The target was small ribosomal subunit protein bS6 from Candidatus Saccharibacteria.

Target sequence: MEYELTVLIHPDLESDLEKPLTKVRELIKSTGGTIKNEDVWGKKKLAYRIKKEDFAVYVCFEVELPADAPLKISNTLNITDEVLRYLLVKVDEKERKALAAAKKNAGEDSEEE

Starting nanobody, numbered sequentially along the chain: EVQLVESGGGVVQPGGSLRLSCAASGSIFRILDMAWYRQAPGKQRELVALIDALGSIKSADSVKGRFTISRVNAKDTVYLQMNSLRPEDTALYYCYMEILRRRRAYDYWGQGTLVTVSS

In silico complex, binder last:
């Protein structure tokens, strides 16, 4: 099953992201998951405070997970202090096709400039 | 370019209802959060209701039971059903979306739609 995992990491860790990212990577792998892509988007000011923080570092993972992994990942991330928030969204076939079409259009806009 | 298009504001009597809508247009990969904020004269902008990509909802205590947020992902649209309106709900209402594009998260805001509750 393909999932998109977005994690919001505590802003104080911006200078040492490998620590929290290693925890997330090991969590995914330990549940039998495979990381297809990992993308650090950087620090962003939040539109609302999360756990008294005004900023977070966004990291997006594309993962393949076995059926029992999503609950295990969620339970662990809920108690992971370095992670302010996460969204683990299952990608279905219809949504995947729609996202692929949108991503193809957005790919022309995503050049490093 | 992504743009948010709002509609549904107006003047209504106390106890009345309005339905706000806001649609995103442009190059969109995924919308994480959709929300409505409001700002009354002389006050700070406040969150009214938010619905995330999983359908989880947060609402201000002052509107619980009266306002219902919903989203239709296929249309990239968020709605706010406002019932039992009170004069203190008078404000400029802003659509907000957090949208993923170009491998970044961006905040987009509508221009605002005025809701006036008066007899």
């Amino acid at each position: 099953m393909e999932y998109e995992l977005t994690v919001l990491i505590h802003p104080d860790l911006e200078s040492d992201l490998e620590k929290p990212l290693t925890k997330v990577r090991e969590l995914i792998k330990s549940t039998g998951g495979t990381i297809k892509n990992e993308d650090v988007w950087g620090k962003k000011k939040l539109a609302y405070r999360i756990k008294k923080e005004d900023f977070a570092v966004y990291v997006c993972f594309e993962v393949e997970l076995p059926a029992d992994a999503p609950l295990k990942i969620s339970n662990t991330l809920n108690i992971t202090d370095e992670v302010l928030r996460y969204l683990l969204v299952k990608v279905d076939e219809k949504e995947r096709k729609a996202l692929a079409a949108a991503k193809k259009n957005a790919g022309e806009d995503s050049e490093e400039e | 370019e992504v743009q948010l298009v709002e509609s549904g504001g107006g003047v209504v009597q106390p106890g009345g209802s309005l339905r706000l809508s806001c649609a995103a247009s442009g190059s969109i990969f995924r919308i994480l959060d959709m929300a409505w904020y409001r700002q009354a004269p002389g006050k700070q902008r406040e969150l009214v209701a938010l619905i995330d990509a999983l359908g989880s909802i947060k609402s201000a205590d002052s509107v619980k039971g009266r306002f219902t947020i919903s989203r239709v992902n296929a249309k990239d649209t968020v709605y706010l059903q406002m019932n039992s309106l009170r004069p203190e709900d008078t404000a400029l209402y802003y659509c907000y979306m957090e949208i993923l594009r170009r491998r970044r998260a961006y905040d987009y805001w509508g221009q605002g739609t005025l809701v006036t509750v008066s007899s």

All structures and outcomes described here were computed predictions, and none was measured in a binding experiment.

## Step 1: D107Y

With D107Y in the binder's CDR3, the modelled interface deteriorated sharply relative to the starting design, which served as the first reference. D107 had formed a salt bridge with K44, on a strand of the target. Tyrosine is bulky and uncharged, so it could not supply that pairing. The variant had no reliable predicted pose, leaving the lost charge as a likely but inferred cause.

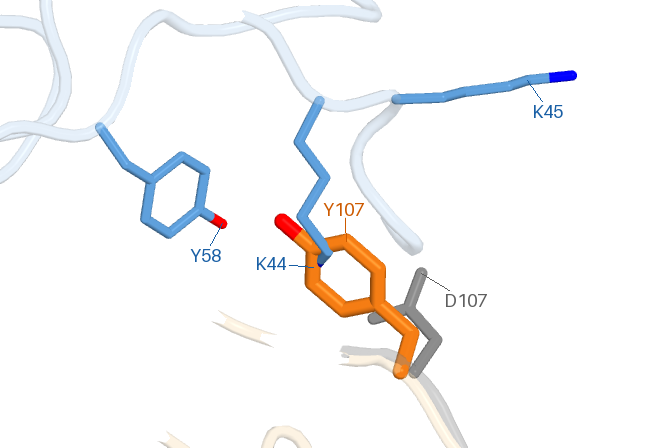
D107Y near target K44, K45 and Y58, overlaid on the reference pose, with the old side chain in gray, the new one in orange and target residues in blue. Throughout, dashed lines are the polar contacts of just the one model drawn; some don't hold up in repeat predictions, and the text doesn't count them.

## Step 2: E98L+A105Q

The CDR3 double mutant E98L+A105Q was expected to be a weaker binder than the reference. E98 had made a salt bridge with target K44 and had both hydrogen-bonded to and rested against target Y58. The small A105 had nestled against the same residues. Leucine removed the charge and hydrogen bonding, while glutamine may have crowded the site. The model could not place this variant with confidence, and the effects of the two mutations could not be separated.

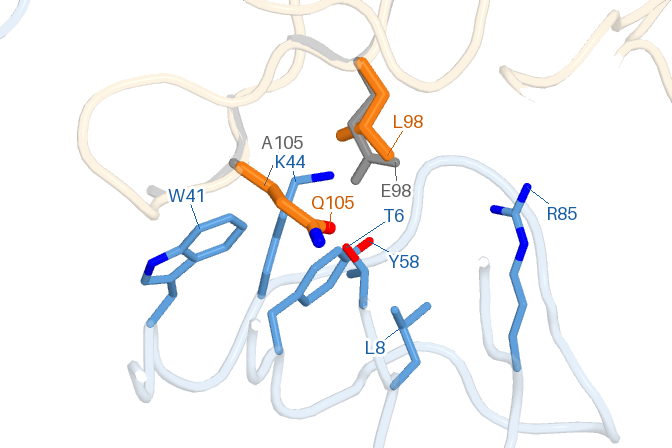
E98L+A105Q overlaid on the reference pose, with target residues including W41, K44 and Y58.

## Step 3: R101K

R101K, also in CDR3, left the modelled interface essentially unchanged. The arginine had formed a salt bridge with D109 near the target's C-terminus, whereas the lysine found no consistent partner. That bridge apparently contributed little, perhaps because it lay on an exposed, mobile tail. The reference kept R101.

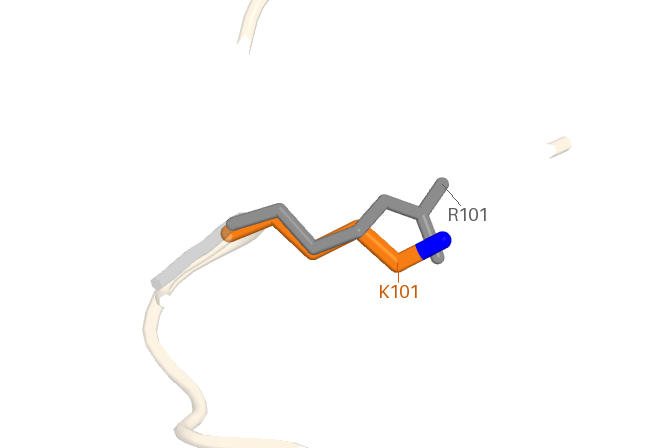
R101K, with the old binder overlaid on the new pose and no target residue near enough to be drawn.

## Step 4: D107Q

D107Q gave what was expected to be a much weaker binder. No dependable pose emerged to show what replaced the salt bridge from binder D107 to target K44. Glutamine is polar and can hydrogen-bond, yet it fared as poorly as tyrosine. Both lack the negative charge, which suggested that this position needed an acid, although both are also larger than aspartate.

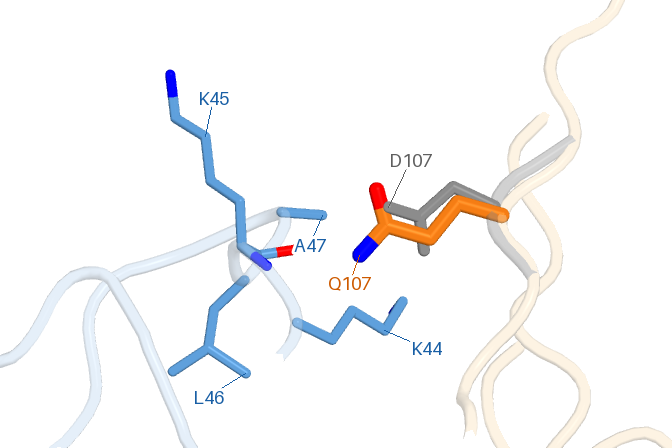
D107Q overlaid on the reference pose, beside target K44, K45, L46 and A47.

## Step 5: D33T+Y106F

The modelled interface improved with D33T+Y106F, and this variant became the reference. In CDR1, D33 had hydrogen-bonded to target Y48 and formed a salt bridge with target R85. T33 gave these up for a hydrogen bond to R85. In CDR3, position 106 only grazed target K44, whether tyrosine or phenylalanine.

Contacts shifted elsewhere too. Binder L100 gained packing against target T6 and Y58, binder L54 moved from target L87 to Y86, and binder F29 lost contact with target L99. A neutral threonine may have let the binder settle more closely onto the target's strands, but neither mutation was tried alone, so the gain belonged to the pair.

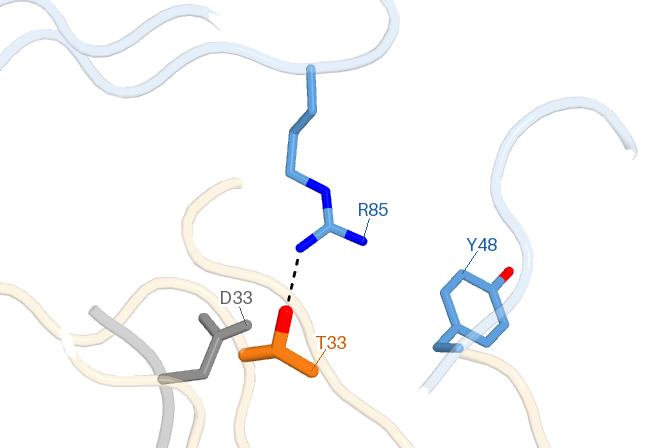
D33T with target Y48 and R85.

## Step 6: L100F

L100F in CDR3 made the modelled interface deteriorate severely. The leucine had sat against T6, W41 and Y58, a largely nonpolar patch on the target's strands. Phenylalanine is also hydrophobic, but its ring is larger and more rigid, and it probably did not fit the same space. This remained an inference, since the variant's pose was uncertain. L100 was retained.

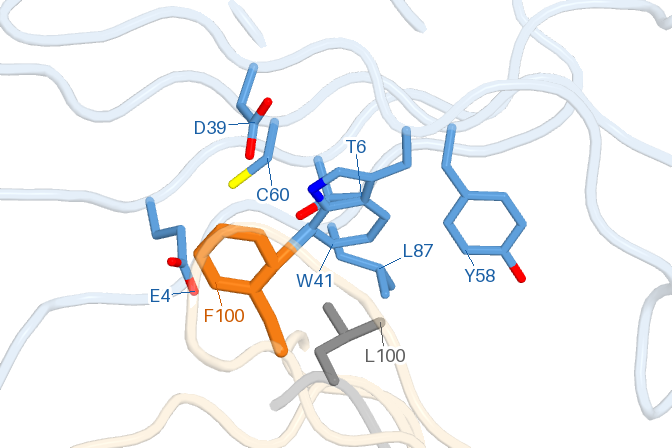
L100F among target residues including T6, W41, Y58 and L87.

## Step 7: Y96Q

A far weaker binder was predicted for Y96Q, at the base of CDR3. Y96 had lain against A47 in a target loop, whose backbone also took a hydrogen bond from binder Y37. The flat ring may have given that loop a firm surface that a flexible, polar glutamine could not provide. The prediction yielded no trustworthy pose in which to check this, and Y96 stayed.

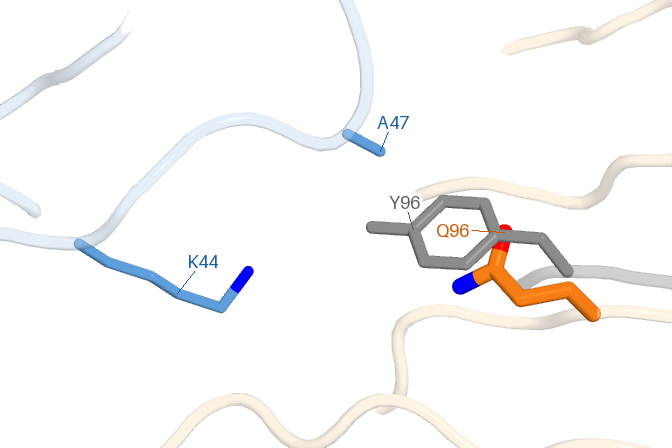
Y96Q with target K44 and A47.

## Step 8: R102K

R102K made no appreciable difference to the modelled interface and was not carried forward. This CDR3 arginine had only brushed target K103, A106, G107 and D109, and the lysine brushed S110 and E111 further along the tail. With no firm contact to lose or gain, exchanging one positive side chain for another seemed to matter little.

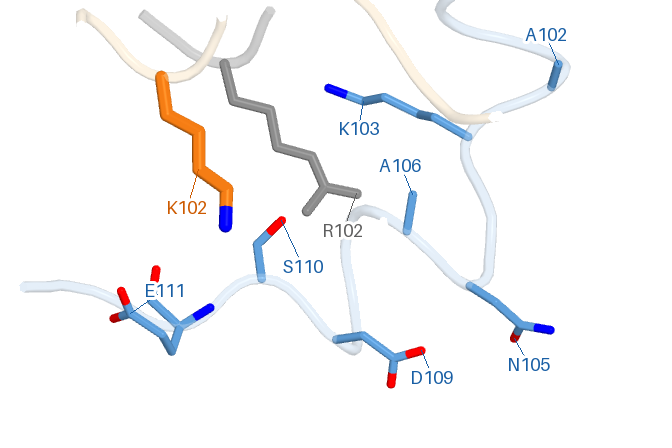
R102K beside target residues including K103, A106, D109, S110 and E111.

## Step 9: L50P

The L50P variant was expected to be a stronger binder, and it took over as the reference. Position 50, at the start of CDR2, rested against the target's loop residue Y48 both as leucine and as proline. The new contact came from the binder's framework, where L47 now also met Y48. Proline's compact ring can lie well against an aromatic face, and it may have made room for the tyrosine to reach L47.

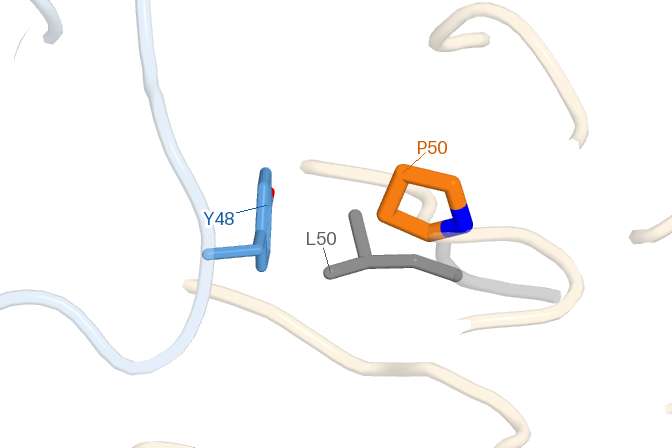
L50P with target Y48.

## Step 10: L54Y

L54Y in CDR2 improved the modelled interface and was adopted into the reference. The leucine had packed against target Y86 alone. The tyrosine kept that contact, extended to target L87 and hydrogen-bonded to the backbone of target L88. Binder L100 also gained contact with L87. Tyrosine plausibly suited this strand because it offered a polar group for hydrogen bonding along with a surface for packing.

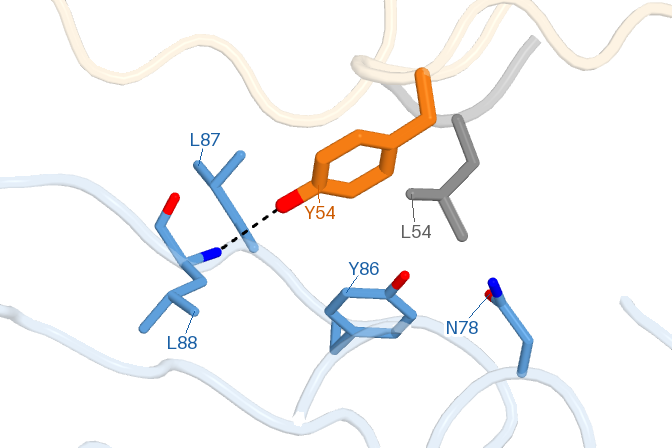
L54Y with target N78, Y86, L87 and L88.

## Step 11: R30K+E98G

For R30K+E98G, the modelled interface deteriorated greatly. R30 in CDR1 had formed salt bridges with target E4 and with E95 on a target helix, and had leaned on target V89. Lysine kept the charge but lacked arginine's reach and broad hydrogen-bonding head. Glycine at 98 removed the side chain that had engaged target K44 and Y58.

The variant could not be positioned reliably, and either mutation might have been responsible. Both variants lacking E98 had fared poorly, which pointed to that glutamate, but each had carried a second mutation.

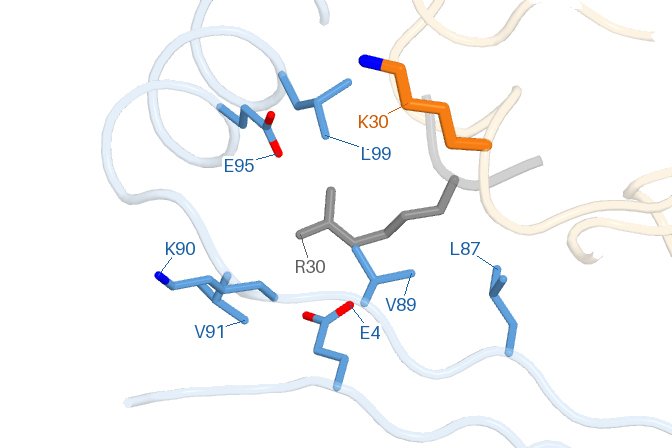
R30K overlaid on the reference pose, with target residues including E4, V89 and E95.

## Step 12: Y54N

Y54N was expected to bind about as well as the reference, which kept its tyrosine. The asparagine packed against target Y86 and hydrogen-bonded to it. It lacked the tyrosine's contacts with target L87 and L88, and binder L100 also lost touch with L87. Since this smaller residue held level, a large ring seemed unnecessary here. What tyrosine and asparagine shared, and leucine lacked, was a side chain able to hydrogen-bond to this strand.

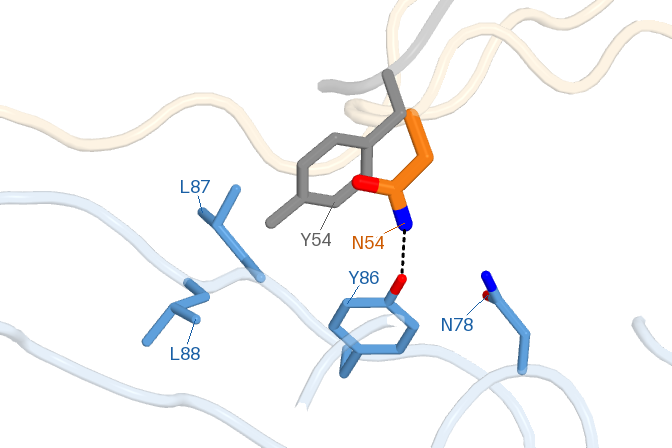
Y54N with target N78, Y86, L87 and L88.

## Step 13: Y96R

Y96R was expected to be a considerably weaker binder and was set aside. The arginine still lay against target A47, but contacts changed across the interface. Binder R30 lost its salt bridge to target E95, T33 traded its hydrogen bond to target R85 for simple packing, and E98 no longer packed against target Y58. New contacts from binder F29 to target A98 and from binder R102 to target A106 did not compensate.

Touching A47 was evidently not enough. Taken with Y96Q, this suggested that the aromatic ring helped seat the whole binder in a way that flexible, polar side chains did not.

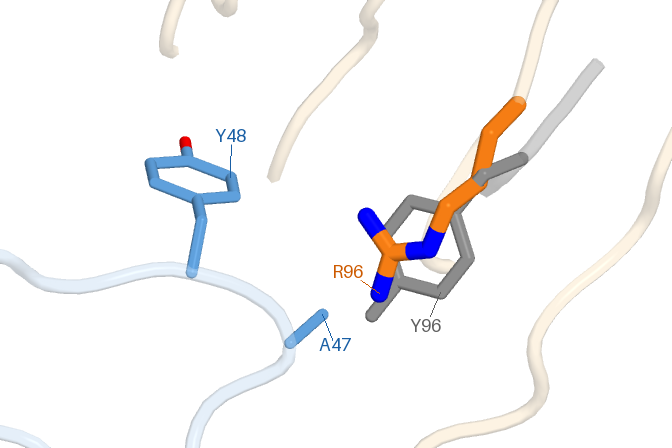
Y96R with target A47 and Y48.

## Step 14: I28T

The modelled interface held steady with I28T in CDR1. The isoleucine had made no lasting contact with the target, and the threonine only skimmed target E95. The position appeared peripheral enough to accept either a nonpolar or a small polar residue. The reference kept I28.

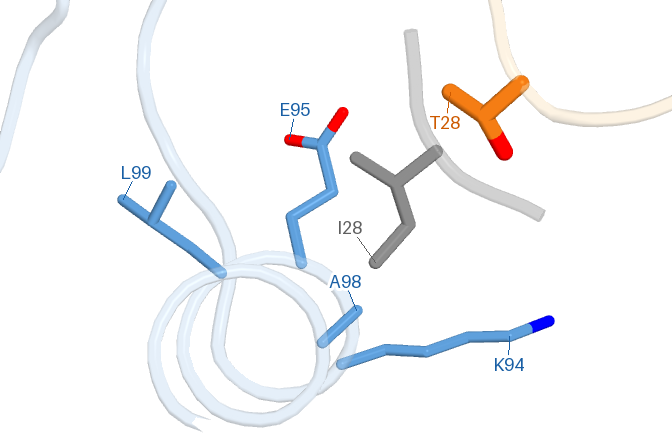
I28T near target K94, E95, A98 and L99.

## Step 15: R104F

With R104F in CDR3, the modelled interface deteriorated, so R104 was kept. Arginine and phenylalanine each made only glancing contact with target W41, and the neighbouring binder R103 even gained packing against target D39. These contacts did not explain the decline. Placing an aromatic residue near the tryptophan had, in any case, produced no close stacking.

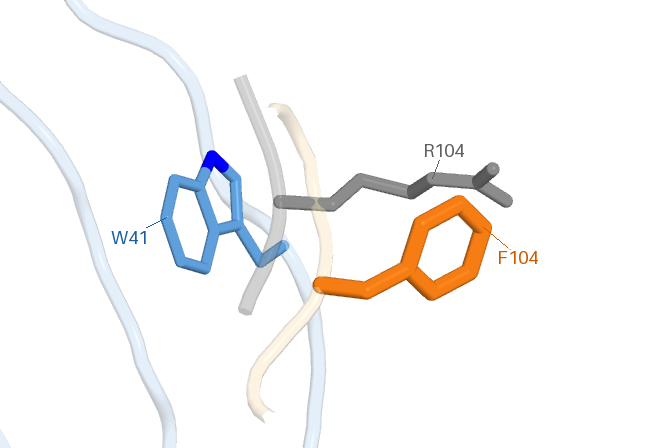
R104F with target W41.

## Step 16: R103L

R103L left the expected binding strength about where it was and was not adopted. Binder R103 in CDR3 had formed a salt bridge with target D39, packed against target W41 and made a backbone hydrogen bond to it. The leucine was only in marginal contact with either residue. Losing so much at no evident cost suggested that these interactions were dispensable, in contrast to the salt bridge made by D107.

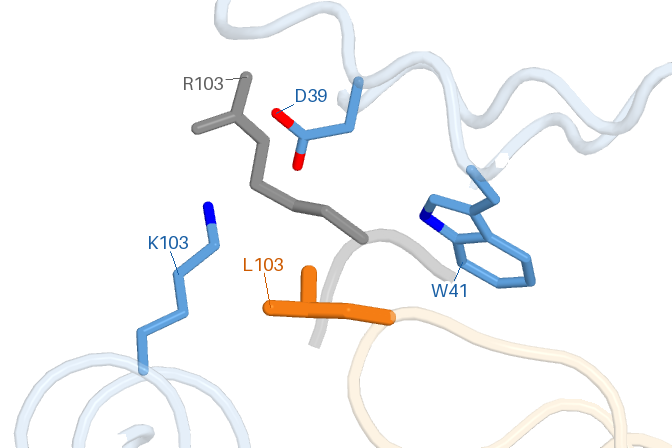
R103L with target D39, W41 and K103.

## Final design and target preferences

The best design was the reference established in step 10, carrying D33T+L50P+L54Y+Y106F. It was expected to be a much stronger binder than the starting nanobody, although its interface was predicted with only moderate confidence.

Final sequence: EVQLVESGGGVVQPGGSLRLSCAASGSIFRILTMAWYRQAPGKQRELVAPIDAYGSIKSADSVKGRFTISRVNAKDTVYLQMNSLRPEDTALYYCYMEILRRRRAFDYWGQGTLVTVSS

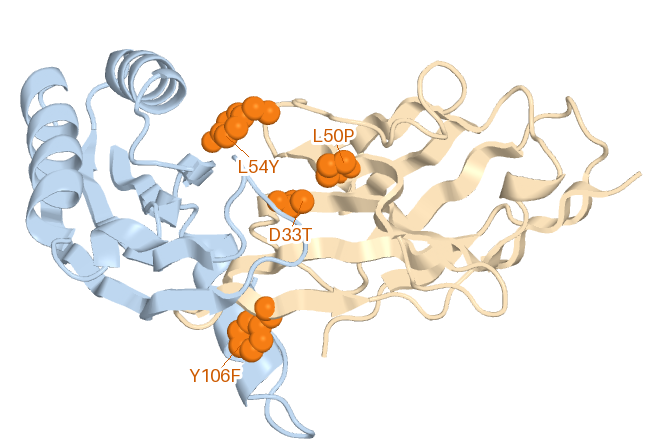
The whole final complex, with the target in pale blue, the binder in pale orange and side chains that differ from the start as orange spheres.

The predictions favored acidic binder residues around target K44. The clearest case was D107, with E98 supported only by double mutants and the small A105 alongside. They favored leucine at binder position 100 against target T6, W41 and L87, and tyrosine at 96 against target A47. Target Y48 was best served by proline at binder position 50, together with L47, and the target's Y86 to L88 strand by a hydrogen-bonding tyrosine or asparagine at 54.

Binder T33 at target R85 was favored in combination with F106. Binder R30 linked target E4 and E95, though its contribution was never isolated, and binder L32 and D52 packed around target R85 but were never varied.

The changes the predictions disfavored were removing the acid at binder position 107, enlarging L100 to phenylalanine, replacing Y96 with a flexible polar residue and putting phenylalanine at 104. Binder positions 28, 101, 102 and 103 tolerated the mutations tried, and their contacts appeared to offer little predicted binding strength.